The target is a SAM domain-containing protein from Endopterygota.

Target sequence: MVEEVVNTNNKSKNRTARPRPVYLWNVLDVQKWLRRHCSDYYQSYHEKFLYHDITGRALLRLNENILMRLGIEDKEHRMDIWREIMKLHLKTDILEIRDIERRNNMNYD

Starting antibody Fv, with its heavy chain (HC) and light chain (LC) each numbered sequentially: VH: EVQLVQSGAEVKKPGASVKVSCKASGYTFTYFNIHWVRQAPGQGLEWIGGILPWNGETFYRRKFQGRVTMTADTSTSTVYMELSSLRSEDTAVYYCARFIEPEDGSAYWGQGTLVTVSS VL: DVQVTQSPSSLSASVGDRVTITCRSSESVAFYDNEYDLSWYLHKPGKAPQLLIYEASKRASGVPDRFSGSGSGTDFTLTISSLQPEDFATYYCQQEVHLIWTFGQGTKVEIK

This is the structural model for those sequences.
């Protein structure tokens, strides 16, 4: 494959910034996400995520039932947290689609 | 008030080890990473590694892997950094620092500990 | 391993000058799409580093309005709009990627 983008020699700046995939997050990355995106529930529940060693891979597998077993007893709180987890799934899927499209475009050079 | 108070200055010979303490107060100790950063005379800031006191997970800069050990004592809210096989190049001021709290925009650093490695 | 390079390494300026320092990383520092863990510190001899900017553009608590940060991706800028006598110091950018901290080499701002 011809790397026309590489031949412009300057264009890591032109590439879309790429966050780390959620499935590579460790427990502390999950804590950062909880603090930033589940801020209303962080103080109440972040210890439950630490106690069970919830990594990004585990986070993506959580559902309402598993959240209850982690000790999040309020249904409204579980639904709110689960909604944020669903946004992670969607964002992860969108980023993977962009990666496939980028690779395909480079391959047509 | 959040405070990180470090142990006093140390003078060591090459080949020895040094253990610096960082006592935390004013917040829930187990909730935040503690990082260690040093500055040698005439040099910039250099990150050594960090620890999450909740579960003891450590993460070290590759340069220090094998020579540094970080531990946390939750009963005293204290983190320790031990650096072994000391060389003259390890002469520096060593700082502990807490993870930056995004909601507050606050950073907390210890006062620094001078470690001198000389013959 | 991510590399972080500051520019310039040093500069001379007068009180009242606008000062711009740049920080370039070898890789993107975004955590969750639009979240950049890039910080700026002020450091004076004998004192602990002082946080100025976090998350690329957010001013830390108690930091005067003359300090601002901007940038995204791999290129970030600290601007001091009107340099004050207490601002003569060494400035560091610092990024965090997956818990790893990397400091730039520093920019010494000296009185002209």
């Amino acid at each position: 494959m011809v790397e026309e983008v590489v031949n412009t020699n300057n264009k890591s700046k032109n590439r879309t910034a790429r966050p780390r995939p959620v499935y590579l997050w460790n427990v502390l990355d999950v804590q950062k996400w909880l603090r930033r995106h589940c801020s209303d529930y962080y103080q109440s529940y972040h210890e439950k995520f630490l106690y069970h060693d919830i990594t990004g891979r585990a986070l993506l597998r959580l559902n309402e039932n598993i959240l209850m077993r982690l000790g999040i007893e309020d249904k409204e709180h579980r639904m709110d947290i689960w909604r944020e987890i669903m946004k992670l799934h969607l964002k992860t899927d969108i980023l993977e689609i962009r990666d496939i499209e980028r690779r395909n475009n480079m391959n047509y050079d | 008030e959040v405070q990180l108070v470090q142990s006093g200055a140390e003078v060591k010979k090459p080949g020895a080890s040094v253990k610096v303490s960082c006592k935390a107060s004013g917040y829930t100790f187990t909730y935040f990473n503690i990082h260690w950063v040093r500055q040698a005379p005439g040099q910039g800031l250099e990150w050594i590694g960090g620890i999450l006191p909740w579960n003891g997970e450590t993460f070290y800069r590759r340069k220090f892997q094998g020579r540094v050990t970080m531990t946390a004592d939750t009963s005293t809210s204290t983190v320790y950094m031990e650096l072994s096989s000391l060389r003259s190049e390890d002469t520096a001021v060593y700082y502990c620092a807490r993870f930056i709290e995004p909601e507050d925009g606050s950073a907390y650093w210890g006062q620094g500990t001078l470690v001198t490695v000389s013959s | 391993d991510v590399q972080v390079t500051q520019s310039p390494s040093s500069l001379s300026a007068s009180v009242g000058d606008r000062v711009t320092i740049t920080c370039r990383s070898s890789e993107s520092v975004a955590f969750y799409d639009n979240e950049y863990d890039l910080s700026w510190y002020l450091h004076k001899p004998g004192k602990a580093p002082q946080l100025l900017i976090y998350e690329a553009s957010k001013r830390a608590s108690g930091v005067p309005d003359r300090f601002s940060g901007s940038g995204s991706g791999t290129d970030f800028t600290l601007t001091i709009s009107s340099l004050q006598p207490e601002d003569f110091a060494t400035y560091y950018c610092q990024q965090e990627v997956h818990l790893i901290w990397t400091f730039g080499q520093g920019t010494k701002v000296e009185i002209k």

Every structure and every effect on binding described here is a computed prediction, not a measurement.

In the starting design, which serves as the template, HC Pro102 rests against target Arg35 and LC His98 against target Arg20. Would a variant with HC Pro102 to Lys and LC His98 to Tyr bind less well?

No, it is predicted to bind about as well, and the template stays. Tyr98 keeps the contact with Arg20, Lys102 only grazes Arg35, and HC Asn33 now meets target Leu28.

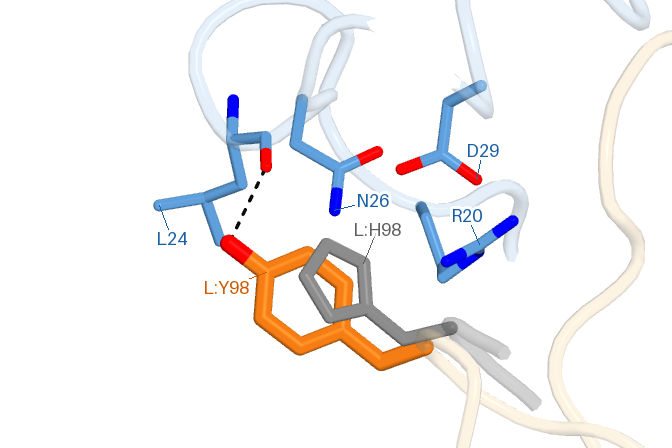
LC His98 to Tyr, with the old side chain in gray, the new one in orange and target Arg20, Leu24, Asn26 and Asp29 in blue. Throughout, dashed lines are the polar contacts of just the one model drawn; only those that persist from model to model count as bonds in the text.

LC Asp37 forms salt bridges with target Lys32 and Arg36, and LC Glu55 pairs with the same arginine. Does binding get worse or better with LC Asp37 to Trp and LC Glu55 to Tyr?

Far worse, by prediction, and the variant cannot be placed reliably on the target. Bulky, uncharged rings probably cannot replace acids facing this basic patch, though the loss cannot be divided between the two mutations.

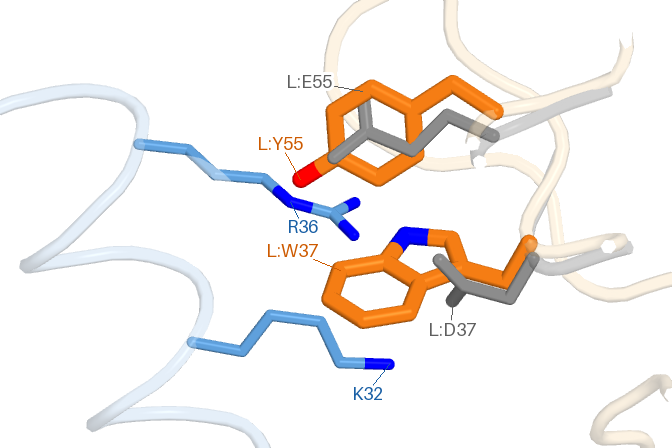
LC Asp37 to Trp and LC Glu55 to Tyr, overlaid on the template's pose beside target Lys32 and Arg36.

Does LC Asp37 to Glu, at the bridges to target Lys32 and Arg36, improve binding when paired with LC His98 to Trp, next to target Arg20, or is the pair a liability?

It's a predicted liability, with no dependable structure to inspect. Glutamate keeps the charge, so its extra length, the bulk of the tryptophan, or both may be responsible.

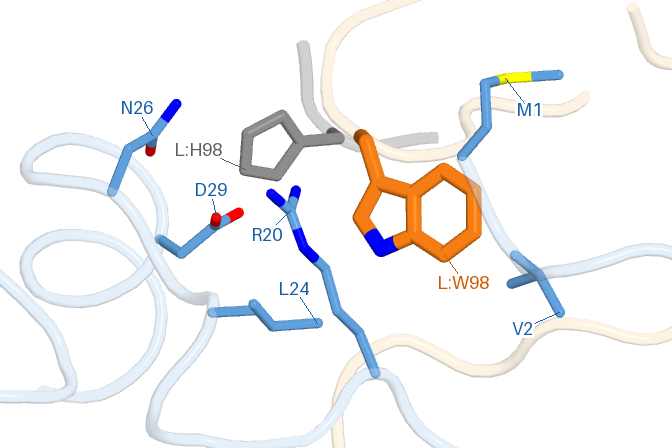
LC His98 to Trp, near target Arg20, Leu24, Asn26 and Asp29.

HC Trp54 lies against target Glu47, Leu50 and Tyr51, while LC Phe31 sits among target Trp25, Asp29 and Lys32. Would HC Trp54 to Ile with LC Phe31 to Val bind less well than the template?

Yes, far less well in the prediction, and the binding arrangement becomes uncertain. Both replacements are hydrophobic, but they are smaller and branched, which suggests that at least one site depends on a broad, flat ring.

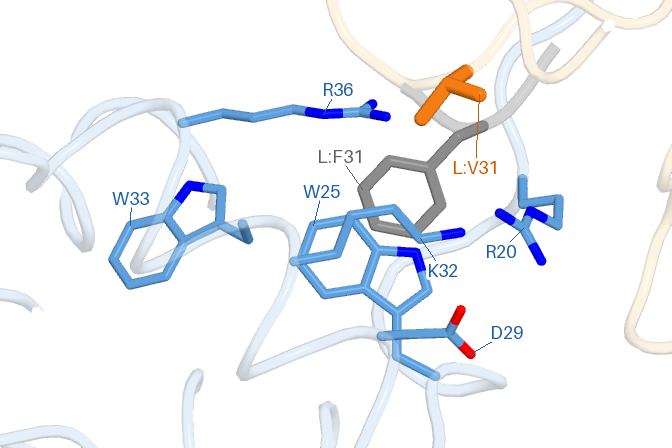
LC Phe31 to Val, among target residues including Trp25, Asp29, Lys32 and Trp33.

HC Tyr31 touches target His46 and Glu47 and hydrogen-bonds to the latter. Can you tell me whether binding gets worse or better with HC Tyr31 to Thr?

Most likely neither: computed binding is about the same, and the mutation is not kept. Thr31 loses the hydrogen bond but touches both residues and adds target Leu50. Elsewhere, LC Phe31 takes over from LC Tyr32 against target Trp33. The ring at HC position 31 seems dispensable.

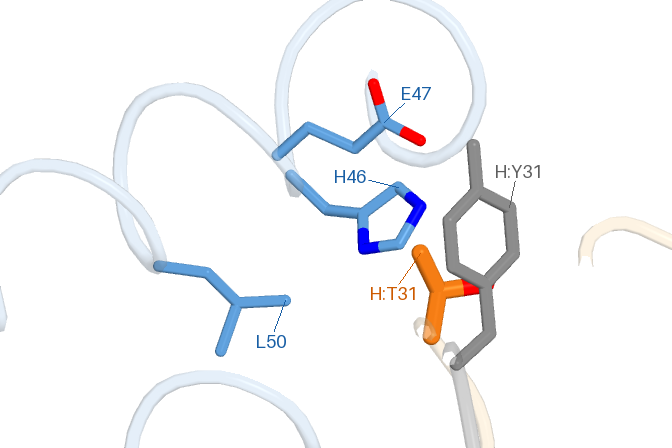
HC Tyr31 to Thr, beside target His46, Glu47 and Leu50.

Does LC Phe31 to Val on its own, replacing the ring that meets target Trp25, Asp29 and Lys32, improve binding, or is it a liability?

It's a large predicted liability, and no trustworthy complex emerges. Valine is probably too short to cover the tryptophan and the lysine's hydrocarbon stem. This mutation could suffice to explain the loss when it came with HC Trp54 to Ile, so the isoleucine's own effect is unknown.

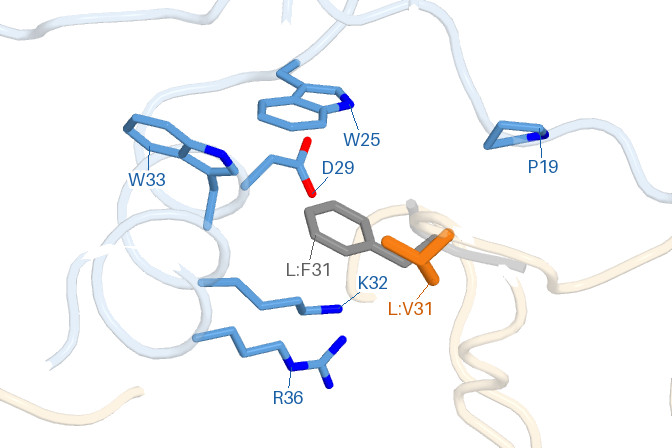
LC Phe31 to Val, set on the template's pose near target Trp25, Asp29, Lys32 and Trp33.

The template has HC Tyr31 against target His46 and Glu47, and LC His98 against target Arg20. Would combining HC Tyr31 to Thr with LC His98 to Tyr make it bind less well?

Yes, it is expected to bind less well, and its position on the target is unclear. Each mutation appeared earlier in a variant that matched the template, and the contacts do not explain why they fare worse together.

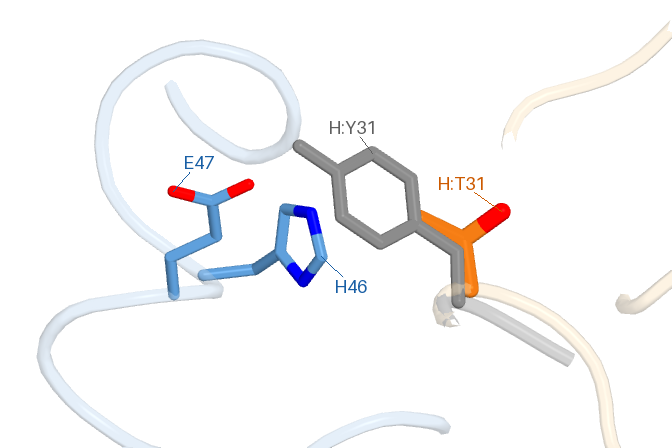
HC Tyr31 to Thr, superimposed on the template's pose next to target His46 and Glu47.

LC Glu55 leans on target Arg36 and forms a salt bridge with it. Does binding get worse or better with LC Glu55 to Trp?

Worse, according to the prediction, which leaves the new contacts unresolved. Tryptophan can stack against arginine, but here that possibility does not appear to make up for a lost negative charge and added bulk.

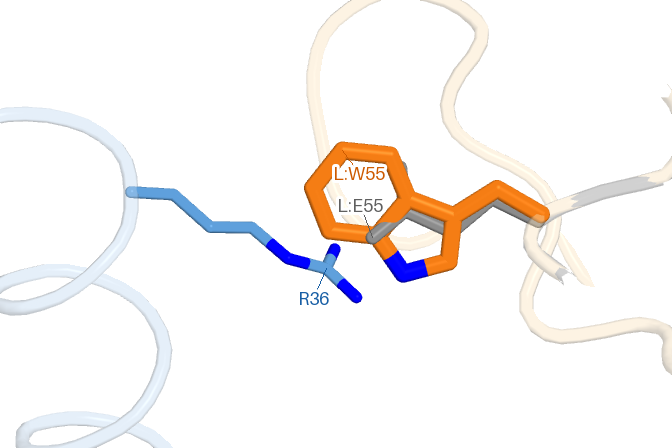
LC Glu55 to Trp, overlaid on the template's pose beside target Arg36.

HC Pro102, in the third heavy-chain binding loop, contacts target Arg35. Does HC Pro102 to Asp improve binding, or is it a liability?

It improves predicted binding, and this variant becomes the template. Asp102 still rests on Arg35, while its neighbor HC Glu101 gains a salt bridge to target Arg36. HC Asn33 also reaches target Leu28, and LC Phe31 reaches target Trp33. An acid plausibly suits these arginines, and removing proline may let the loop adjust. Lysine here brought no gain, although it came with a second mutation.

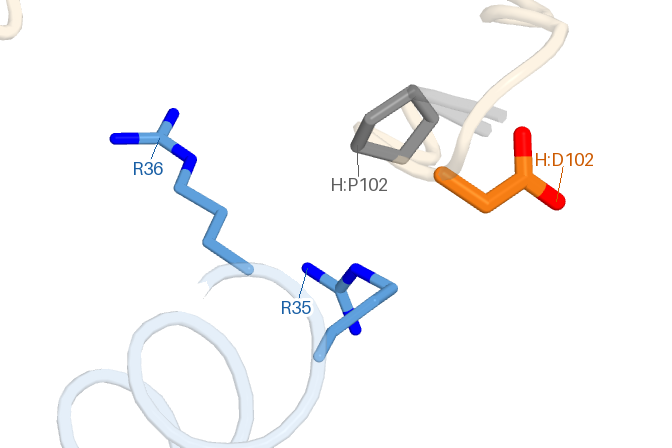
HC Pro102 to Asp, facing target Arg35 and Arg36.

LC Phe31 now nestles among target Trp25, Asp29, Lys32 and Trp33. Would the LC Phe31 to Arg variant bind less well than the new template?

Yes, modelled binding is far weaker, with no well-defined complex. Arginine might in principle pair with Asp29, but it also brings positive charge near Lys32. Taken with valine, the result suggests that this site wants a large, nonpolar ring.

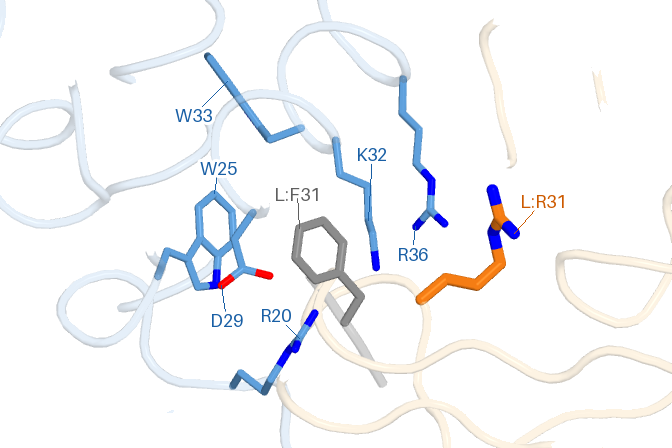
LC Phe31 to Arg, placed on the template's pose among target Trp25, Asp29, Lys32 and Trp33.

HC Phe32 makes no consistent contact with the target, whereas HC Glu101 touches target Lys32 and bridges to Arg36. Is binding worse or better with HC Phe32 to Trp and HC Glu101 to Val?

Worse, the prediction says. HC Trp32 only brushes target Tyr42, and Val101 hardly reaches target Arg35. The missing salt bridge is a likely cause, though this step does not separate the two mutations.

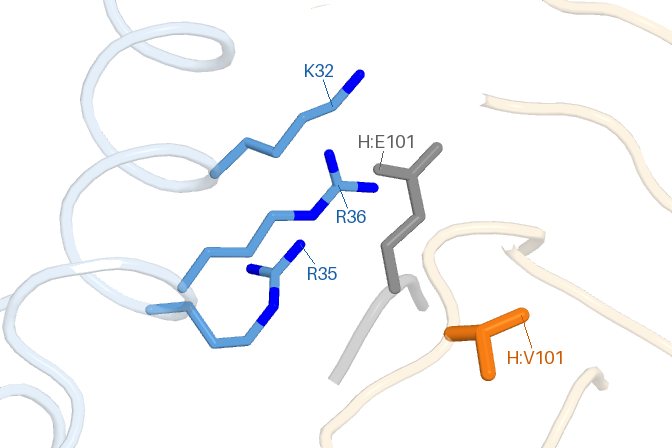
HC Glu101 to Val, near target Lys32, Arg35 and Arg36.

In the third light-chain binding loop, LC His98 lies against target Arg20, and LC Leu99 now just grazes target Asn26. Do LC His98 to Ser and LC Leu99 to Gly improve binding, or are they a liability?

They greatly improve predicted binding, and both enter the template. Ser98 hydrogen-bonds to target Arg20 and Asp29 and makes a backbone hydrogen bond to Asn26, while Gly99 scarcely touches target Leu28. Farther away, HC Phe59 meets Leu28, LC Ser28 bonds to the backbone of target Arg18, and LC Ala30 contacts target Pro19. Smaller residues may let the loop settle closer, but the credit belongs to the pair.

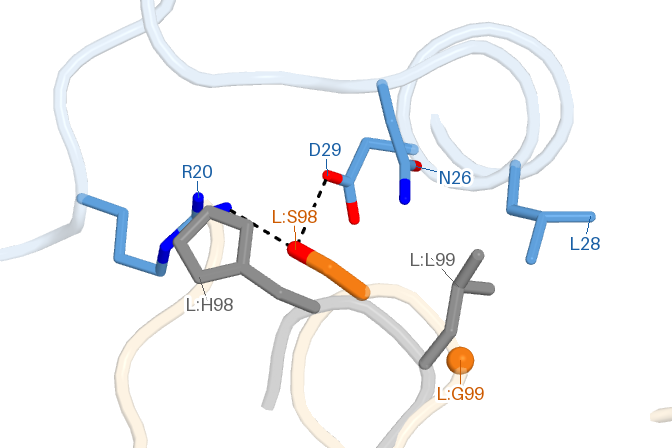
LC His98 to Ser and LC Leu99 to Gly, with the old binder overlaid on the new pose by target Arg20, Asn26, Leu28 and Asp29.

HC Glu101 now bridges to both target Arg35 and Arg36, and LC Ala30 touches target Pro19. Would HC Glu101 to Asn with LC Ala30 to Phe bind less well than this template?

Yes, weaker binding is expected. Phe30 spreads across target Ala17, Arg18 and Pro19, and HC Asp102 picks up a bridge to Arg36. However, Asn101 only skims Arg35, and LC Ser28 loses its bond to Arg18. The added contacts apparently fail to repay the lost ones, though either mutation could be at fault.

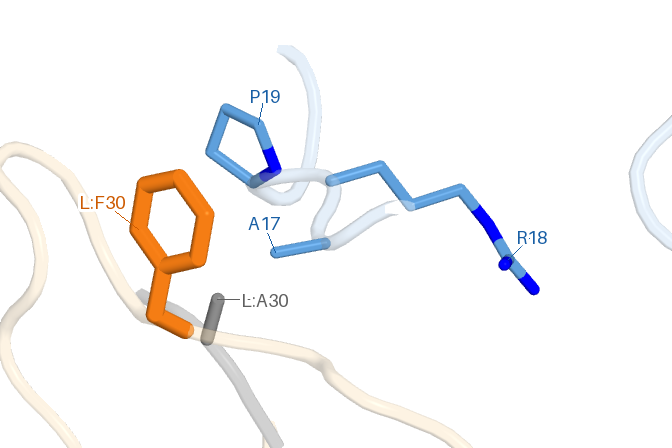
LC Ala30 to Phe, alongside target Ala17, Arg18 and Pro19.

Can you tell me whether binding gets worse or better with HC Glu101 to Asp, which shortens the acid that pairs with target Arg35 and Arg36?

Much worse, as computed. Asp101 holds only Arg35, leaving Arg36 to HC Asp102. LC Ser98 loses its bonds to target Asn26 and Asp29, LC Ser28 loses its bond to target Arg18, and LC Glu96 ends up near the like-charged Asp29. Reach seems to matter as well as charge, perhaps because a shorter acid shifts how the whole antibody sits.

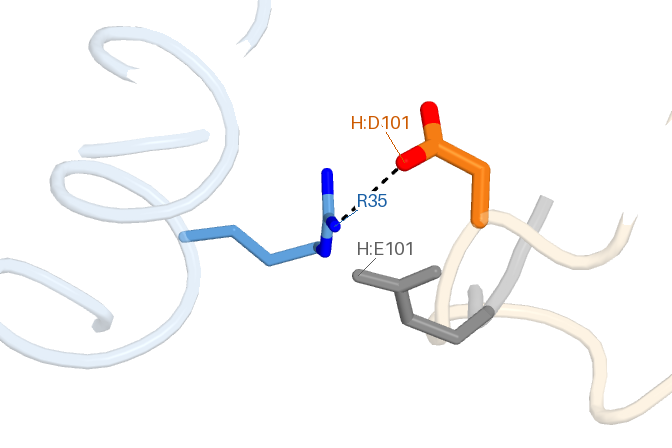
HC Glu101 to Asp beside target Arg35, with the old binder superimposed on the new pose.

LC Asp37 holds its salt bridges to target Lys32 and Arg36, and LC Val97 rests on target Arg20. Does LC Asp37 to Trp with LC Val97 to Gln improve binding, or is it a liability?

It's a severe predicted liability, and the structure is too uncertain to read. Both variants carrying LC Trp37 fare far worse, which casts suspicion on replacing the small acid, although neither tests that mutation alone.

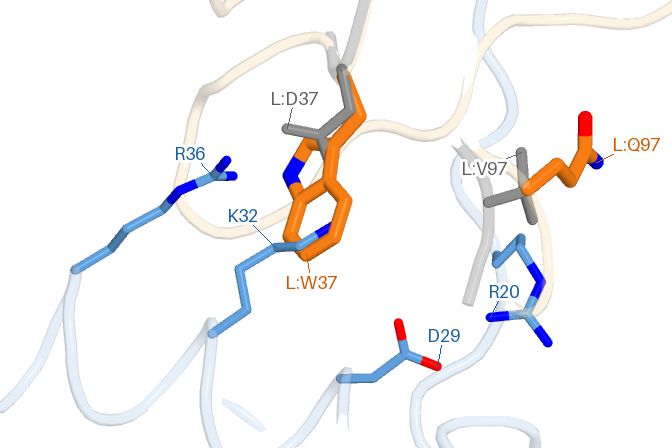
LC Asp37 to Trp and LC Val97 to Gln, set on the template's pose by target Arg20, Asp29, Lys32 and Arg36.

LC Phe31 contacts target Trp25, Asp29, Lys32 and Trp33, close to where LC Asp37 pairs with target Lys32 and Arg36. Would LC Phe31 to Glu with LC Asp37 to Glu bind less well than the template?

Yes, far less well by prediction, with no settled placement on the target. Glu31 removes the ring and would put an acid near Asp29, in keeping with the other losses at this position. The longer acid at LC position 37 may add to the cost.

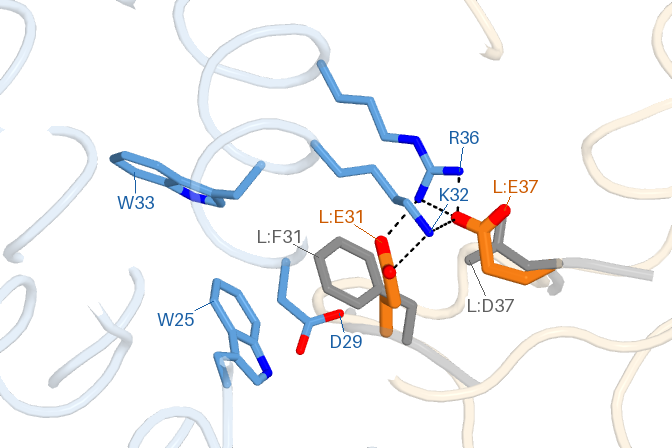
LC Phe31 to Glu and LC Asp37 to Glu, with target Trp25, Asp29, Lys32, Trp33 and Arg36.

HC Trp54 lies against target Leu50 and Tyr51 and hydrogen-bonds to the Leu50 backbone, while LC Val97 touches target Arg20. Does binding get worse or better with HC Trp54 to His and LC Val97 to Glu?

Better, in the prediction, and both mutations are kept. His54 preserves the tryptophan's contacts and adds a hydrogen bond to target Asp53, whereas Glu97 only brushes Arg20. LC Tyr32 gains a backbone hydrogen bond to target Lys91. In exchange, LC Ser28 loses its bond to target Arg18, and LC Ala30 and Glu35 no longer press against target Pro19 and His37, respectively. Histidine's extra polar contact is a plausible reason for the gain, but its share is not isolated.

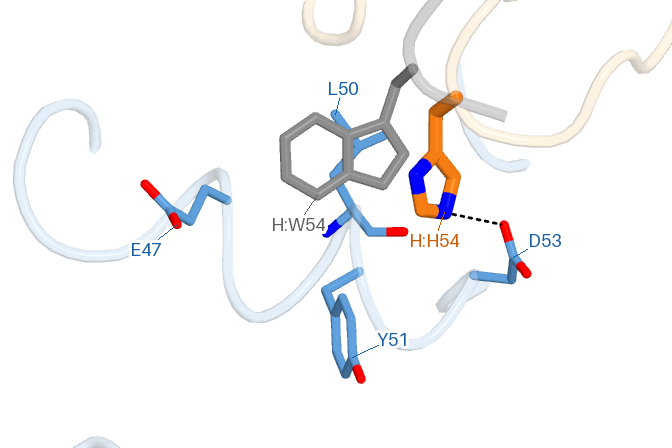
HC Trp54 to His, near target Glu47, Leu50, Tyr51 and Asp53.

Which design ranks best overall?

It is the one carrying HC Trp54 to His, HC Pro102 to Asp, LC Val97 to Glu, LC His98 to Ser and LC Leu99 to Gly. It is predicted to bind far better than the start, and its interface is modelled with confidence.

Its sequence: VH: EVQLVQSGAEVKKPGASVKVSCKASGYTFTYFNIHWVRQAPGQGLEWIGGILPHNGETFYRRKFQGRVTMTADTSTSTVYMELSSLRSEDTAVYYCARFIEDEDGSAYWGQGTLVTVSS VL: DVQVTQSPSSLSASVGDRVTITCRSSESVAFYDNEYDLSWYLHKPGKAPQLLIYEASKRASGVPDRFSGSGSGTDFTLTISSLQPEDFATYYCQQEESGIWTFGQGTKVEIK

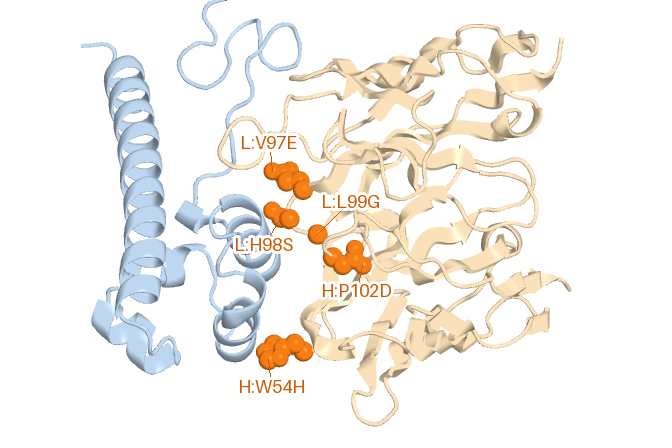
The whole final complex, with the target in pale blue, the binder in pale orange and side chains that differ from the start as orange spheres.

What does this target want from a binder?

The predictions favor aromatic rings against target Trp25 and Trp33, supplied by LC Phe31 and the unmutated LC Tyr32. They also favor acids facing target Lys32, Arg35 and Arg36. LC Glu35, Asp37, Glu55 and Glu96 form the final salt bridges, and HC Glu101 and Asp102 are preferred too, although neither is among the final model's steady contacts.

Around this core, they favor the small pair LC Ser98 and Gly99, with the serine bonding to target Arg20, Asn26 and Asp29. A ring that can hydrogen-bond appears to suit HC position 54, by target Leu50, Tyr51 and Asp53, while HC Asn33, Leu52 and Phe59 cover target Leu28.

They disfavor a small or charged residue in place of LC Phe31, bulky rings in place of LC Asp37 or Glu55, and shortening HC Glu101. Variants that neutralize HC Glu101 or lengthen LC Asp37 also rank lower, always alongside another mutation, so the predictions favor preserving both the charge and the length of these acids.